The target was a phosphoesterase from a Chloroflexota bacterium.

Target sequence: MNQEVRIGVISDTHARTLGDLPNGILIALSDVDLIVHAGDFTEKAVLDGLRTLGEVKAVWGNMDSGELRRILPRHDLFTFGERRIGLIHGWGVPWGLAERVQKTFPGADIIIFGHSHEPTNRFIENTLLFNPGRARDSFGMITIGDTVQADIIRV

Starting minibinder sequence: SLQATFNFLLGLLISIKHRLPDPEFLKKFAKEVYGIDVPDPASRERVRKEVIRKMAKELQAFLNRKQAIEAAAAQ

Modelled complex:
């Protein structure tokens, strides 16, 4: 069996710098194979800081500046740990958000989103729908091995 | 302050992490600090991840002590 990979997941940081994030998040993100940010940083310095911790996949959110929107995609679909991962901030009202984002990435194994500030960790059919919540309250850890395991970790 | 110490220790962790891809640094650091051998090139990635994990656990232990001290001082 190949080694497991770990993805640290944050969203809706709404911060000026990396140092504004909870200490526990900073430790966790230093010890993962990939950092994922689902949007609403809102300062570029947060993205720059995350990149000193490790490899980052990120999208912009509705509160992000034009600068961030020029350098980040609106959504992304990538492979990590032999799983297909959709990444999008999300839109609209919080009700039914997971179902709306699911339709954006048919065939994904994991879809990571934010926007609602409401942690979500559930399967719809064979797809994991994962929202880590807002960074001041929680973050996510997704471990990919033979199976996909995902946790919401309160800060 | 405890926060300044945390920031220093996190910075140290990041600095070491950036050096671990160097095979000679990895072999020496892993052995001298944690007693972990790097027996062949195929084991380097496993050992690198293990070393990072151990450093993160030590920093988490510091954070736990910091929070306990701060909670006691606030009472």
């Amino acid at each position: 069996m190949n080694q497991e990979v770990r993805i640290g997941v944050i969203s809706d940081t709404h911060a000026r710098t990396l140092g504004d994030l909870p200490n526990g998040i900073l430790i966790a993100l230093s010890d993962v194979d990939l950092i994922v940010h689902a949007g609403d940083f809102t300062e570029k310095a947060v993205l720059d800081g995350l990149r000193t911790l490790g490899e980052v996949k990120a999208v912009w959110g509705n509160m992000d500046s034009g600068e961030l929107r020029r350098i980040l995609p609106r959504h992304d679909l990538f492979t990590f740990g032999e799983r297909r991962i959709g990444l999008i901030h999300g839109w609209g009202v919080p009700w039914g958000l997971a179902e709306r984002v699911q339709k954006t990435f048919p065939g994904a194994d994991i879809i990571i989103f934010g926007h609602s500030h409401e942690p979500t960790n559930r399967f719809i059919e064979n797809t994991l729908l994962f929202n880590p919540g807002r960074a001041r309250d929680s973050f996510g850890m997704i471990t990919i091995g033979d199976t996909v395991q995902a946790d919401i970790i309160r800060v | 302050s405890l926060q300044a110490t945390f920031n220093f220790l996190l910075g140290l962790l990041i600095s070491i992490k950036h050096r671990l891809p160097d095979p000679e640094f990895l072999k020496k650091f892993a052995k001298e600090v944690y007693g972990i051998d790097v027996p062949d090139p195929a084991s380097r990635e496993r050992v690198r991840k293990e070393v990072i994990r151990k450093m993160a656990k030590e920093l988490q232990a510091f954070l736990n002590r910091k929070q306990a001290i701060e909670a006691a001082a606030a009472q």

All structures and effects on binding described here were predicted computationally, not measured in a laboratory.

The first round changed L to F at position 10, in the binder's first helix, where the leucine rested against target L26. The swap was predicted to be beneficial, and the variant became the current lead. F10 kept that contact and also reached target L53, so the larger ring probably covered more hydrophobic surface. Binder E45 also no longer lay near target D33, which may have eased a repulsion.

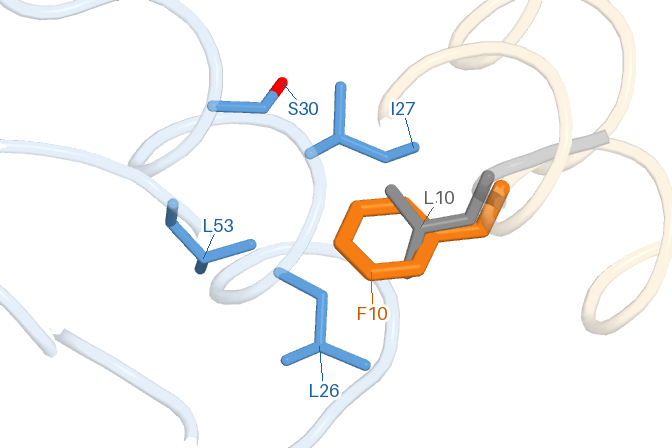
L to F at position 10, with the old side chain in gray, the new one in orange, and target L26, I27, S30 and L53 in blue. In every panel, a dashed line is a polar contact in that particular model; some don't hold up in repeat predictions, and the text doesn't count them.

Round 2 swapped F to Q at position 6, whose ring lay against target N23 and I27. Computed binding went down sharply. The binder could not be placed reliably, which suggests that a flexible, polar amide was a poor substitute for the broad aromatic face.

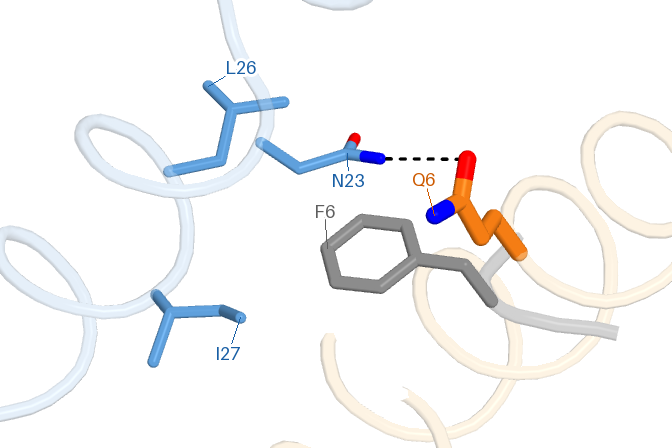
F to Q at position 6, with target N23, L26 and I27.

In the binder's third helix, K49 formed a salt bridge with target D33. Round 3 changed K to Y at position 49, and the variant was predicted to bind much more weakly. The tyrosine only grazed D33, and the loss of the charge pair was the likely cause.

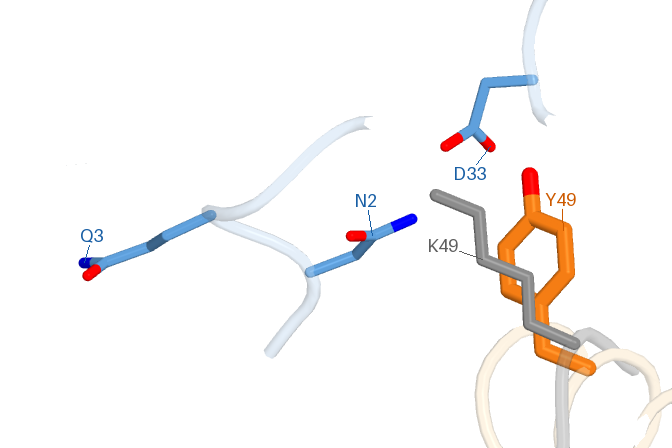
K to Y at position 49, near target N2, Q3 and D33.

Round 4 combined K to N at position 17, I to V at position 52, A to L at position 56 and L to E at position 59. In the current lead, K17 hydrogen-bonded to the backbone of target S30 and L53, I52 and A56 sat against target D31, and L59 touched target I27. The set was predicted to be strongly deleterious, and no dependable model of the complex emerged. Shorter reach at 17, crowding at 56 or a charge beside I27 could have contributed, but no single swap could be blamed.

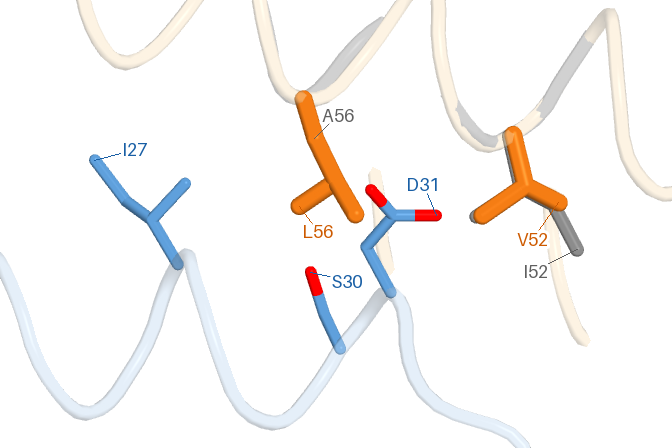
A to L at position 56 and I to V at position 52, overlaid on the earlier binding arrangement, with target I27, S30 and D31.

Round 5 tried L to F at position 59, one of the residues touching target I27. Predicted binding fell steeply. The phenylalanine still lay against I27, so the contacts did not explain the drop; perhaps the rigid ring fitted the space less well.

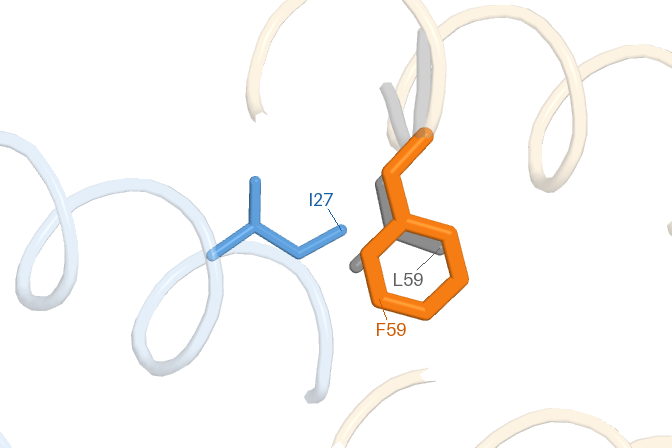
L to F at position 59, beside target I27.

In round 6, the swap was F to S at position 10, where the ring spanned target L26 and L53. This variant was predicted to bind far more weakly, and its placement was uncertain. A small, polar serine presumably could not cover the two leucines.

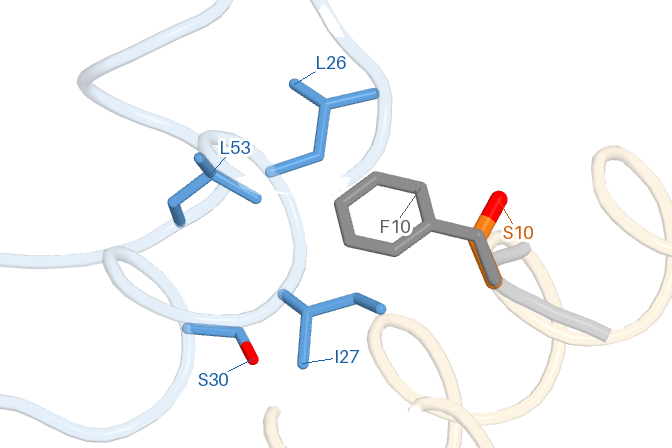
F to S at position 10, with target L26, I27, S30 and L53.

Round 7 brought together F to H at position 10, K to G at position 17, R to E at position 53 and L to I at position 59. Binder F10 had touched target L26 and L53, K17 the target backbone, and L59 target I27. Binder R53 had formed a salt bridge with target D31 while lying against the like-charged target R6. Computed binding dropped greatly. The binder settled in a different arrangement, with I59 against target W95 and no lasting contact from the other three new residues. Removing several anchors at once probably undid the original interface.

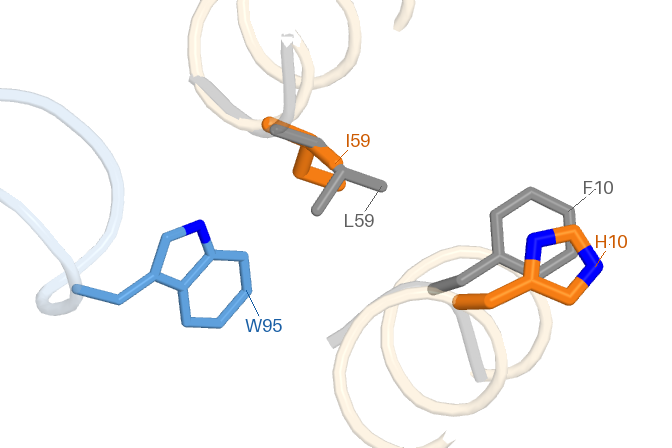
F to H at position 10 and L to I at position 59, with the earlier binder overlaid on the new arrangement near target W95.

Round 8 changed Q to Y at position 60, where the glutamine leaned on target I27. The swap was predicted to be highly deleterious. Yet the tyrosine kept that contact and added hydrogen bonds to the backbone of target G24 and A28. The contacts left the result unexplained and showed that extra bonds need not improve a prediction.

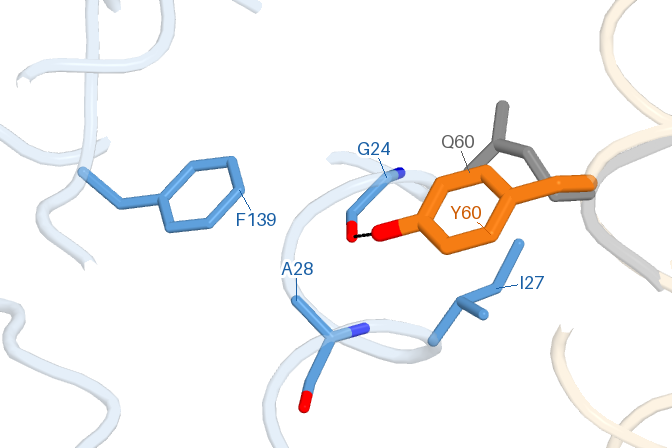
Q to Y at position 60, among target G24, I27, A28 and F139.

Binder I52 rested against target D31, and round 9 swapped I to S at position 52. Computed binding went down. The serine hydrogen-bonded to D31, binder K17 traded its bond to the backbone of target S30 for simple packing, and binder K49 gained a bond to the backbone of target E4. The new polar contacts apparently did not make up for the isoleucine's lost bulk.

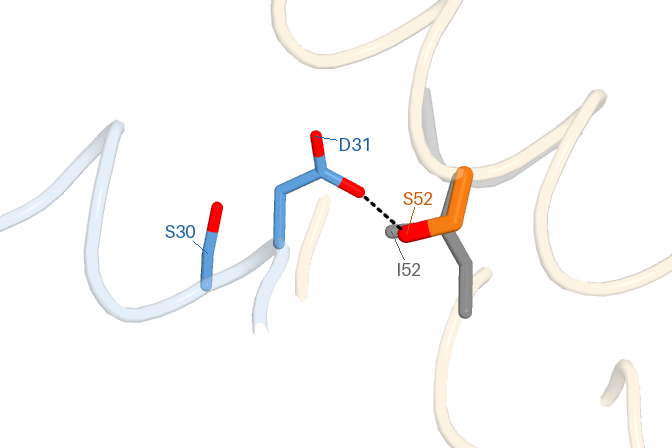
I to S at position 52, beside target S30 and D31.

Round 10 made four swaps: Q to L at position 3, F to L at position 10, K to L at position 17 and K to N at position 49. The old residues had supplied, respectively, a hydrogen bond to target N23, cover for target L26 and L53, bonds to the target backbone, and the salt bridge to target D33. Much weaker binding was predicted, with no trustworthy placement of the binder. Leucine at 10 had already fared worse than phenylalanine, and lost polar contacts may have added to the cost, though the effects could not be separated.

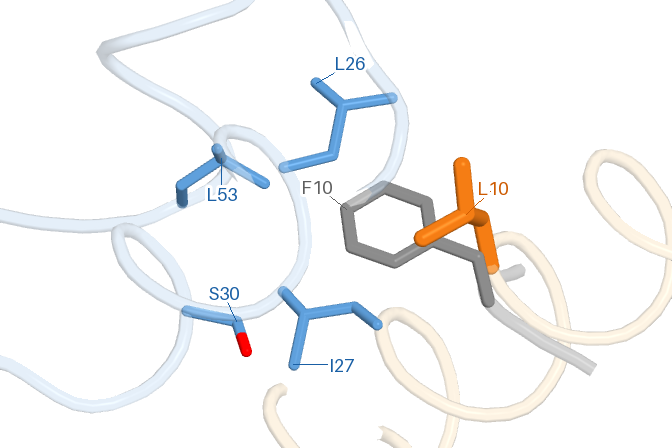
F to L at position 10, overlaid on the earlier binding arrangement, with target L26, I27, S30 and L53.

Round 11 returned to the isoleucine lying against target D31, with I to D at position 52. This was predicted to be strongly deleterious. D52 hardly met D31, binder K17 lost its bond to the backbone of target L53, and binder R53 and Q60 stopped packing against target R6 and I27, respectively. Repulsion between the two aspartates, on top of lost bulk, could explain why this fared worse than serine.

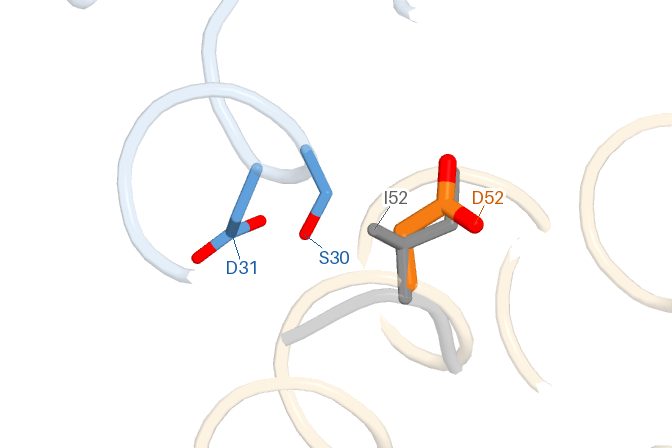
I to D at position 52, beside target S30 and D31.

In round 12, K to H at position 49 replaced the salt-bridge partner of target D33. Computed binding went far down. Like tyrosine, histidine made only glancing contact with D33. Being shorter than lysine and mostly uncharged at neutral pH, it probably could not sustain the pairing.

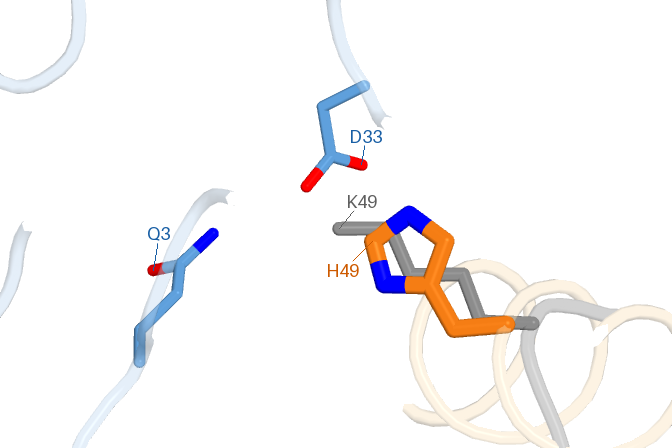
K to H at position 49, near target Q3 and D33.

Round 13 swapped K to Q at position 66, where the lysine only brushed target N23. The change was predicted to be neutral and was not kept. Q66 made no persistent contact, consistent with a position at the fringe of the interface.

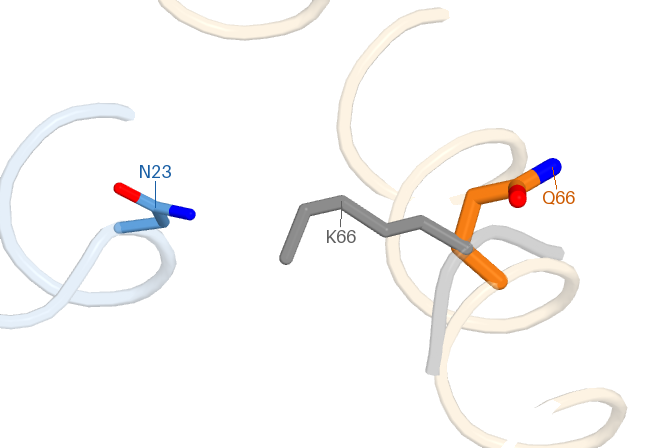
K to Q at position 66, near target N23.

Round 14 combined A to S at position 56, Q to E at position 60, N to D at position 64 and A to L at position 73. Binder A56 had touched target D31 and Q60 target I27, while the other two had no stable contact. The variant was predicted to bind more tightly, and all four swaps passed into the current lead. S56 stayed against D31 and added a hydrogen bond to it, E60 still touched I27, and D64 and L73 remained without stable contacts. The new bond was a plausible contributor, but it was never tested alone.

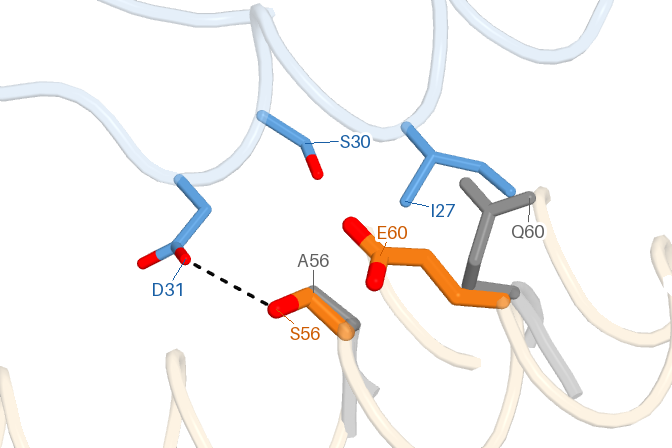
A to S at position 56 and Q to E at position 60, with target I27, S30 and D31.

Round 15 changed L to N at position 63, where the leucine lay across target N23 and I27. Computed binding went up, making this variant the current lead. The asparagine preserved both contacts and hydrogen-bonded to N23. An amide of similar size probably suited this partly polar spot better than a hydrocarbon.

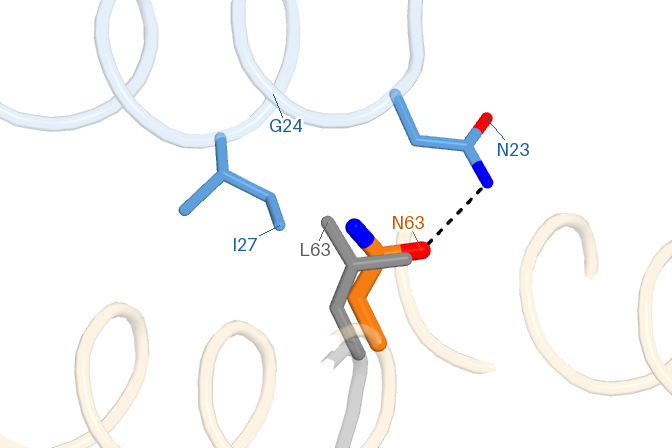
L to N at position 63, with target N23, G24 and I27.

Round 16 tried R to S at position 53. The arginine had lain against target R6 and D31, sharing a charge with the former and forming a salt bridge with the latter. The swap was predicted to be deleterious. Serine scarcely reached D31, so the lost bridge and packing seemed to outweigh any relief from repulsion.

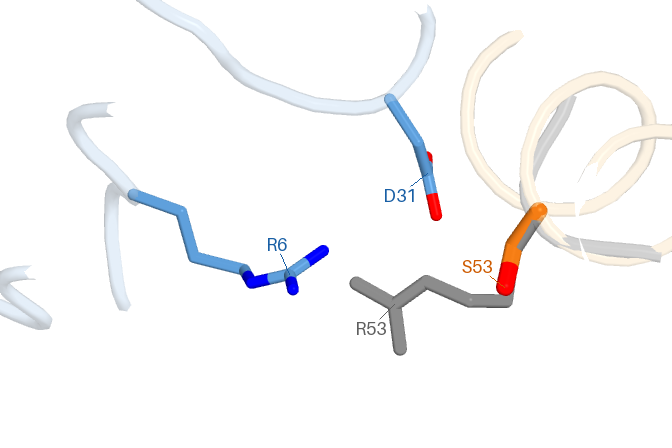
R to S at position 53, near target R6 and D31.

The best design overall came from round 15 and was predicted to bind far more tightly than the start. It carried the new residues F10, S56, E60, N63, D64 and L73, and its interface was modelled with confidence.

Final sequence: SLQATFNFLFGLLISIKHRLPDPEFLKKFAKEVYGIDVPDPASRERVRKEVIRKMSKELEAFNDRKQAIEAALAQ

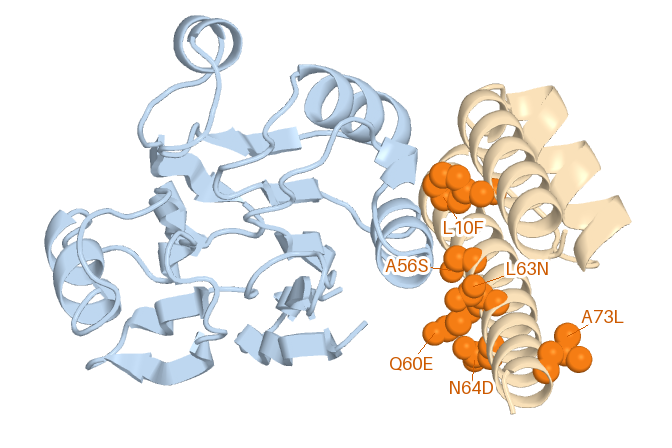
The whole final complex, with the target in pale blue, the binder in pale orange, and side chains that differ from the start as orange spheres.

Against this target, the predictions favored hydrophobic cover for target L26, I27 and L53, bordered by polar contacts. In the binder's first helix, that meant phenylalanine at positions 6 and 10. Binder I14 added packing, and Q3, K17 and H18 supplied hydrogen bonds, though none of these four was tested alone. In the third helix, the favored residues were positively charged K49 and R53 opposite target D33 and D31, bulky I52 beside D31, L59 against I27, and a hydrogen-bonding N63 at target N23. Binder S56 and E60 were favored only as part of a group. The predictions argued against the polar replacements tried at 6, 10 and 52, particularly an acid at 52, against losing either salt bridge, and against the aromatic rings tried at 59 and 60.